The target was the glyoxalase/fosfomycin resistance/dioxygenase domain-containing protein from Enterococcus.

Target sequence: MYQQLTANLMVDSIEETLVFYQEKLSFSLVASVPNDEGYLQFAIVEKDGLHLMFQERRNLIKEYPMLETSATKPGITLFIKVTDFDQLYQSLKSNVTLAADLHETFYGTKEFAILDNSGYVLTFAES

Starting antibody Fv, numbered sequentially along each chain: VH: QVQLQQPGADLVRPGVSVKLSCKASGYTFTEYFMNWVKQRPGQGLEWIGMINPSNGKARLSQKFKDKATLTVDKSSSTAYMQLSSPTSEDSAVYYCARLDVAYRIFDYWGQGTLVTVSA VL: DIVLTQSPASLTVSLGQRATISCRASKSLKHLKHNQLEWYQQKPGQPPKLLIYRASTLQSGIPARFSGSGSRTDFTLTINPVEADDVATYYCQQTVKLPYTFGGGTKLEIK

The two are predicted to dock like this:
Amino acid sequence: MYQQLTANLMVDSIEETLVFYQEKLSFSLVASVPNDEGYLQFAIVEKDGLHLMFQERRNLIKEYPMLETSATKPGITLFIKVTDFDQLYQSLKSNVTLAADLHETFYGTKEFAILDNSGYVLTFAES
Amino acid sequence: QVQLQQPGADLVRPGVSVKLSCKASGYTFTEYFMNWVKQRPGQGLEWIGMINPSNGKARLSQKFKDKATLTVDKSSSTAYMQLSSPTSEDSAVYYCARLDVAYRIFDYWGQGTLVTVSA
Amino acid sequence: DIVLTQSPASLTVSLGQRATISCRASKSLKHLKHNQLEWYQQKPGQPPKLLIYRASTLQSGIPARFSGSGSRTDFTLTINPVEADDVATYYCQQTVKLPYTFGGGTKLEIK
């Protein structure tokens, strides 16, 4: 029985990623693991029961060499259903880079998408 | 209102280990690393080490690796530093300070515990 | 270990004047786009109080007469104008690389 699915995103700097997710998206840090020099190699963040993981690029490639790359290149997008959609859009639209501005789906629900600090696309959708 | 509460003083006999406490309140204890800093009277500041409360793993400066042991109790939001085999060189104020891991800054400090190792 | 050298060791200024304190690092404190250099004020019997982080960013609640500048290895804390409440010892700290290290301190006095 599967119990939980959590995305683990490759990033160049977990510290800069935490600044973005904490300050722009109101996530909280749950756990982090520094390397021997004190820079973070892994972190878990949470908001409203939802979790994301971040792993520093070189550390992640050491664990999974098939992910080798010279730079972080986001290969997934995240789709996030939210309540209070209009309030979220108004708070974000001037403070982050939009990947897609506000639009309506053929179901009549609203979406918009942002870019995070590493270029990951996060789509927010009206519940 | 983030607070780091430390006892004000501790009188210690030479060779008898002492365990200093730092009780955290007003924030999520596991979100920040706890650091310990030594200051001898009239002297500067010296970083001892840090502990990650989420997994209990500590990093110590080389100078203190055989002198200090860092632990945490998550249920009481308390960090501890044990000084082994104290000598007069260990007489100092010991501060706890939390590290904001994203900015890498010590944004809140305890009031410090004055440890006096009697002759 | 990164050595931080503060100068002067002590400084006496008149009220309303400018005080300038130097911190020099044995290695660059720049990591990515930030210089990881902090400035602290410490009064007798009190813990250090964070004034400036990332070389030039003023901590919340700190008066604008405190400012920080510099990059890589050479950093300056400026207090202008100096007020009576500024009598303290000032420390720089680096947080670019473990072990974290502090400068030797600069004692500020008012004449």

All structures and binding outcomes here were computational estimates, and none was measured.

What happened to predicted binding with VL Val96 to His was that it rose sharply over the starting design. In CDR-L3, valine had offered only a backbone hydrogen bond to Tyr39, in a target loop. Histidine kept that bond, added another and packed against the tyrosine, as suits a polar aromatic ring. Neighboring VL Lys97 also gained packing and a salt bridge with target Glu37. This variant became the reference, the best design so far, on which further mutations were built and judged.

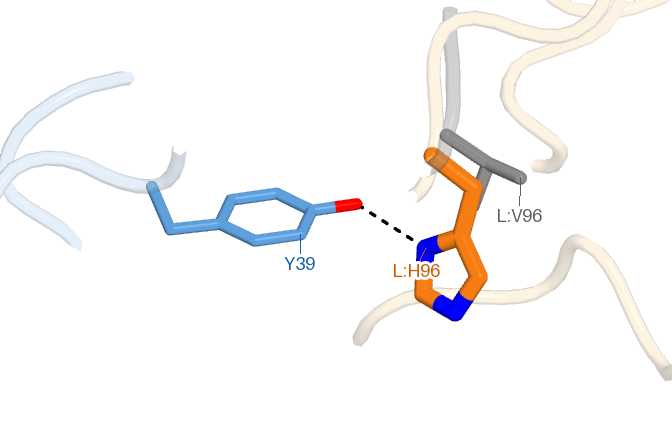
VL Val96 to His near target Tyr39, with the old side chain gray, the new one orange and target residues blue. Throughout, dashed lines are the polar contacts of just the one model drawn; some don't hold up in repeat predictions, and the text doesn't count them.

VH Ala102 to Thr with VH Tyr103 to Arg seemed to hurt modelled binding badly. These CDR-H3 positions had faced a target helix, alanine packing on Leu18 while tyrosine lay against Val19 and hydrogen-bonded to Glu23. The variant could not be placed reliably on the target, so neither mutation could be singled out, and both were dropped.

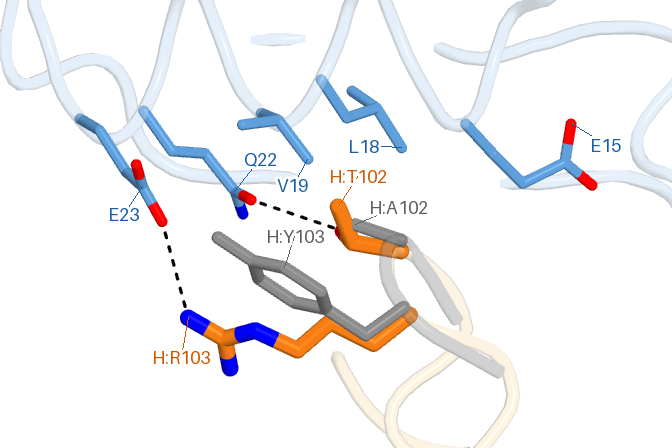
VH Ala102 to Thr and Tyr103 to Arg, with target Glu15, Leu18, Val19, Gln22 and Glu23.

Under VL His34 to Arg, predicted affinity held roughly steady. The CDR-L1 histidine had only grazed target Glu16, whereas arginine packed against it and formed a salt bridge. The cost of taking water away from the charges may have offset their attraction. The reference kept histidine.

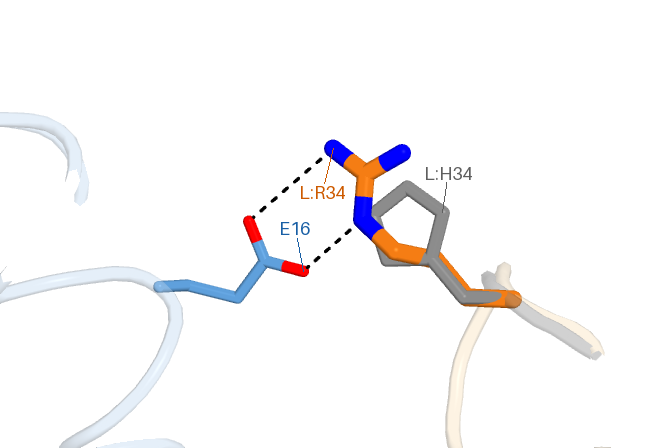
VL His34 to Arg beside target Glu16.

With VH Phe33 to Trp and VH Ala102 to Met, computed binding fell steeply. Tryptophan in CDR-H1 kept phenylalanine's packing on target Pro34 and reached Leu40, while methionine extended beyond Leu18 to Val19 and Gln22. Target Glu16 also gained a hydrogen bond from VL His34 and a salt bridge with VL Arg54. The added contacts did not explain the loss, and the pair was discarded.

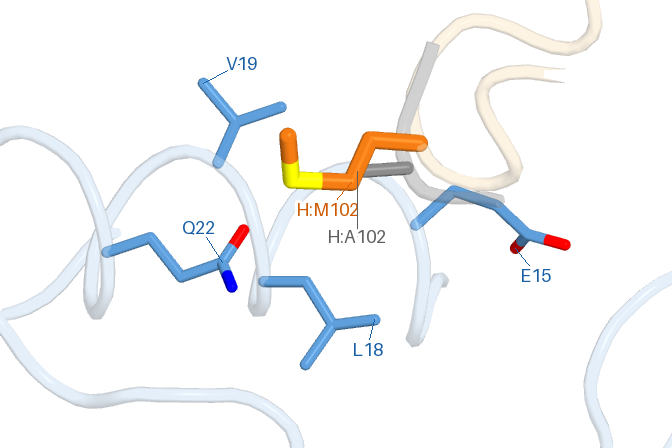
VH Ala102 to Met, with target Glu15, Leu18, Val19 and Gln22.

VH Tyr103 to Pro with VL Leu98 to Thr appeared to do serious harm to predicted binding. No dependable bound structure emerged. Proline removed the ring and hydroxyl that had met target Val19 and Glu23, and could have bent CDR-H3. Threonine shortened a CDR-L3 residue that had packed on target Glu37 and Gly38 and shared a backbone hydrogen bond with Glu37. Either could have been responsible, and neither was kept.

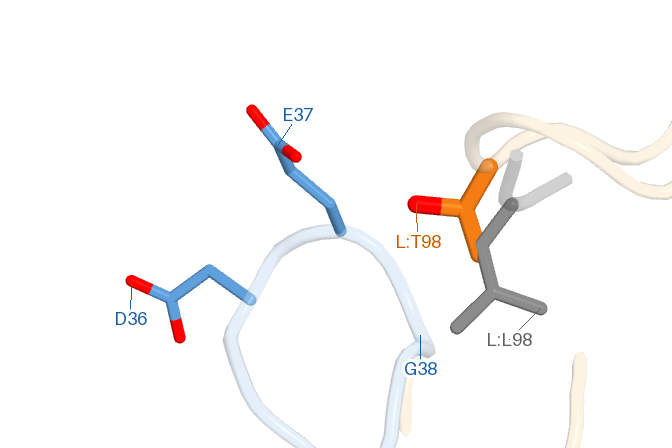
VL Leu98 to Thr, with target Asp36, Glu37 and Gly38.

Under VH Ala102 to Leu alone, expected affinity dropped greatly. Alanine's methyl group had rested against target Leu18, but with leucine the model found no convincing way to bind. Together with the threonine and methionine variants, this suggested little room for a larger side chain against the helix. Alanine stayed.

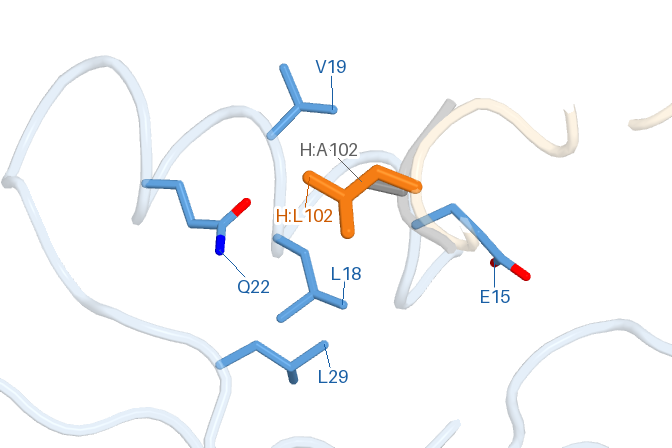
VH Ala102 to Leu, with target Glu15, Leu18, Val19, Gln22 and Leu29.

What VH Leu99 to Tyr and VL Leu32 to Lys did to predicted binding was raise it. Neither residue at VH 99, in CDR-H3, made steady contact with the target. In CDR-L1, leucine had brushed target Ser13 and Glu16, and lysine packed on Ser13. A positive charge plausibly suited the acidic surroundings, though no new salt bridge appeared and the credit could not be divided. Both mutations entered the reference.

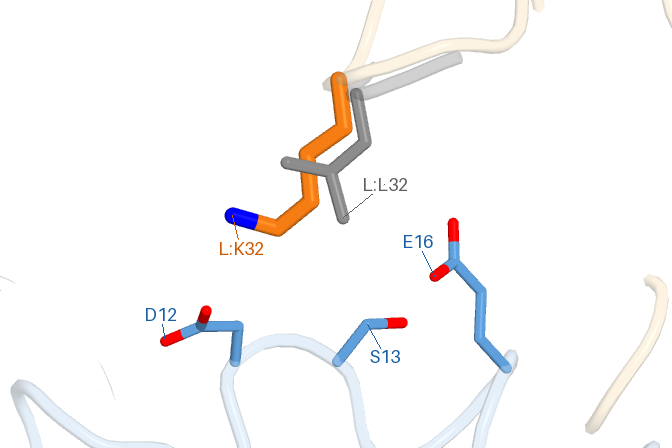
VL Leu32 to Lys, with target Asp12, Ser13 and Glu16.

VH Glu31 to Ile with VL Lys97 to Arg seemed to weaken modelled binding. Isoleucine in CDR-H1 still packed on target Leu29 but lacked glutamate's hydrogen bond to Gln22. Arginine retained the salt bridge to target Glu37 without lysine's packing. In CDR-H2, VH Asn52 lost its hydrogen bond to the target backbone at Ser32, and VH Arg59 traded backbone bonds at Pro34 and Asn35 for one at Asp36. The reference was unchanged.

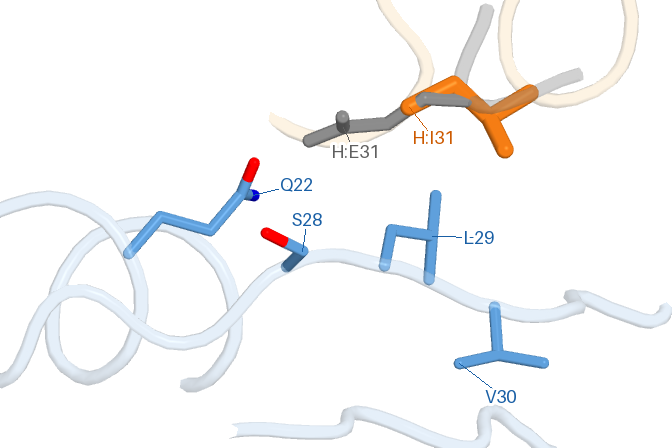
VH Glu31 to Ile, with target Gln22, Ser28, Leu29 and Val30.

Under VL His96 to Ile and VL Leu98 to Asn, computed affinity went far down. Isoleucine, like the original valine, kept only the backbone bond to target Tyr39. Asparagine hydrogen-bonded to the backbone of target Asp36 but gave up leucine's packing on Glu37 and Gly38 and its backbone bond to Glu37. VH Arg59 also lost its bonds to target Pro34 and Asn35, and VH Arg104 its salt bridge with Glu15. The hold on the target loop had apparently loosened, and the variant was set aside.

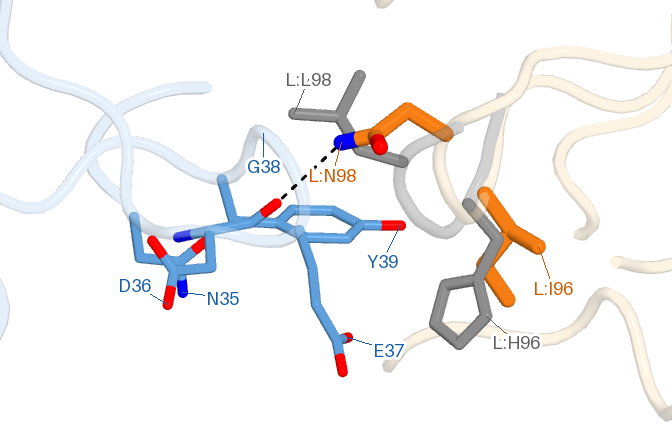
VL His96 to Ile and Leu98 to Asn, with target Asn35, Asp36, Glu37, Gly38 and Tyr39.

With VH Asn52 to Asp and VH Val101 to Ile, predicted binding declined steeply. Asparagine had hydrogen-bonded to the backbone of target Ser32, which aspartate hardly reached, perhaps because a carboxylate cannot donate a hydrogen bond. Isoleucine in CDR-H3 kept valine's packing on target Leu40 and added Leu29, but VH Phe33 lost its packing on Pro34. Neither mutation was tested alone or carried forward.

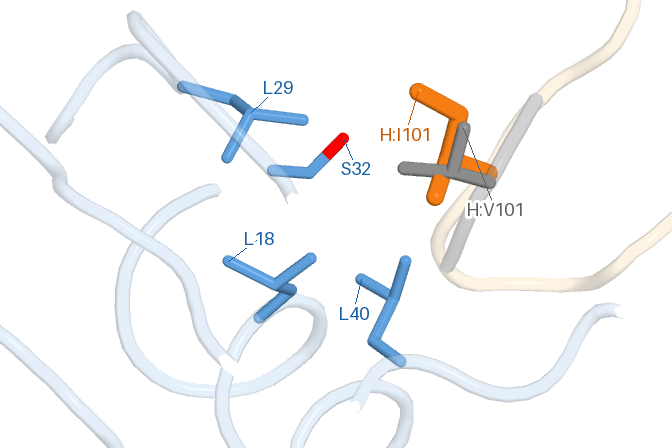
VH Val101 to Ile, with target Leu18, Leu29, Ser32 and Leu40.

VH Ser54 to Val with VH Arg104 to Lys seemed to help computed binding. The CDR-H2 serine had skimmed Val30 and Ala31 on a target strand, whereas valine packed on Ala31, a natural nonpolar match. Lysine in CDR-H3 preserved arginine's packing on target Glu15 and Tyr39 and its hydrogen bond to the Gly38 backbone, though not the Glu15 salt bridge. That bridge therefore looked dispensable, although the source of the gain was not isolated. The pair joined the reference.

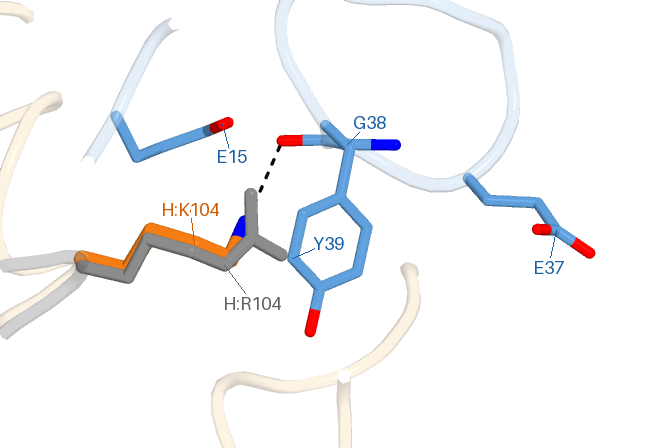
VH Arg104 to Lys, with target Glu15, Glu37, Gly38 and Tyr39.

Under VH Glu31 to Leu and VH Arg59 to Asn, expected affinity fell a long way. Leucine packed on target Val30 instead of Leu29. Arginine had by then only lightly touched target Asn35 and Asp36, and the shorter asparagine made no lasting contact. VH Val54 also lost its packing on target Ala31, hinting at a shift along the strand. Both mutations were left behind.

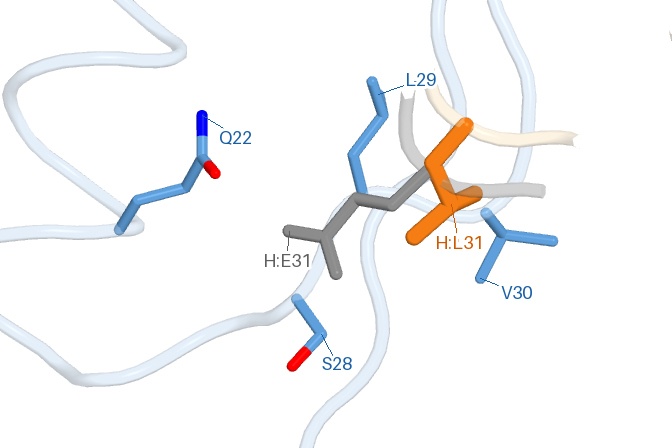
VH Glu31 to Leu, with target Gln22, Ser28, Leu29 and Val30.

What happened to modelled binding with VH Val54 to Ile and VH Tyr99 to Glu was that it went down. Isoleucine packed on target Ala31 as valine had, while glutamate lost tyrosine's faint contact with Gly38. VH Glu31 gained a hydrogen bond to the target's Leu29 backbone and VH Val101 gained packing on Leu29, but VH Lys104 stopped packing on Glu15. Added negative charge may have been unwelcome near this acidic surface. The reference stood.

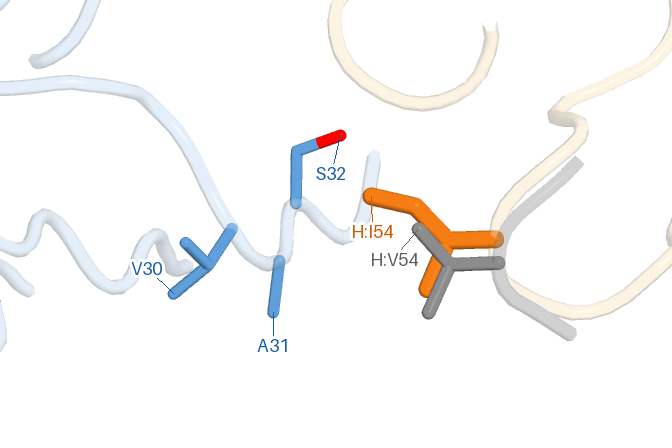
VH Val54 to Ile, with target Val30, Ala31 and Ser32.

VH Ala102 to Tyr with VL Leu98 to Trp appeared to hurt predicted binding severely. Tyrosine spread from target Leu18 to Val19 and Gln22 and hydrogen-bonded to the Leu29 backbone, while VH Val101 gained packing on Leu29. Tryptophan kept leucine's contacts with target Glu37 and Gly38 and added Pro34 and Asp36. These contacts did not account for the decline, though it fitted the other enlargements of VH 102. The variant was not adopted.

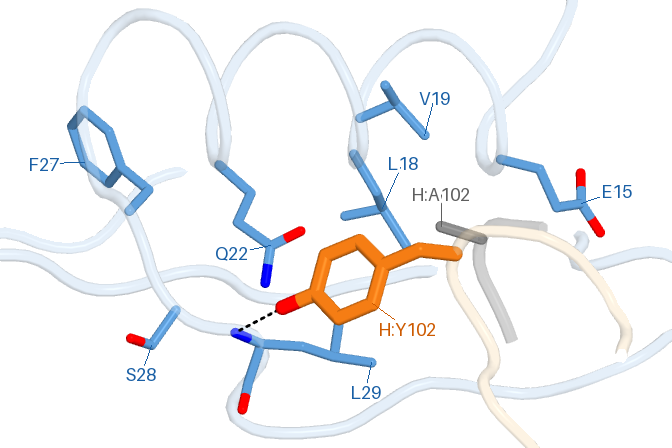
VH Ala102 to Tyr, with target Glu15, Leu18, Val19, Gln22, Phe27, Ser28 and Leu29.

The best design overall carried VH Ser54 to Val, Leu99 to Tyr and Arg104 to Lys, plus VL Leu32 to Lys and Val96 to His. Its interface was modelled with confidence, and it was predicted to bind far better than the starting design.

Final sequence: VH: QVQLQQPGADLVRPGVSVKLSCKASGYTFTEYFMNWVKQRPGQGLEWIGMINPVNGKARLSQKFKDKATLTVDKSSSTAYMQLSSPTSEDSAVYYCARYDVAYKIFDYWGQGTLVTVSA VL: DIVLTQSPASLTVSLGQRATISCRASKSLKHKKHNQLEWYQQKPGQPPKLLIYRASTLQSGIPARFSGSGSRTDFTLTINPVEADDVATYYCQQTHKLPYTFGGGTKLEIK

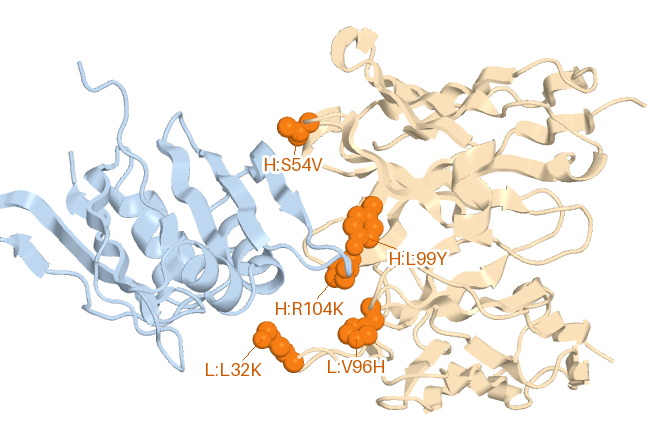
The whole final complex, with the target pale blue, the binder pale orange and side chains that differ from the start as orange spheres.

The predictions favored a close hold on the target's Glu37 to Tyr39 loop. The clearest gain came from a hydrogen-bonding ring, VL His96, against Tyr39, supported by VL Lys97 pairing with Glu37, VL Leu98 covering Glu37 and Gly38, and VH Lys104 reaching Gly38, Tyr39 and Glu15. Against the helix, they favored tiny VH Ala102 on Leu18 and aromatic VH Tyr103 on Val19 and Glu23. On evidence from paired mutations, they also favored polar VH Glu31 and Asn52 along the strand, nonpolar VH Val54, Phe33 and Val101 on Ala31, Pro34 and Leu40 respectively, and VL Lys32 by Ser13 together with VH Tyr99.

The predictions argued most directly against enlarging VH 102. Variants that replaced VH Tyr103 or VL Leu98, made VH 31 hydrophobic, or put acids at VH 52 or 99 also fared worse, though always alongside another mutation. Extra bulk or an added salt bridge to Glu16 did not reliably improve predicted binding.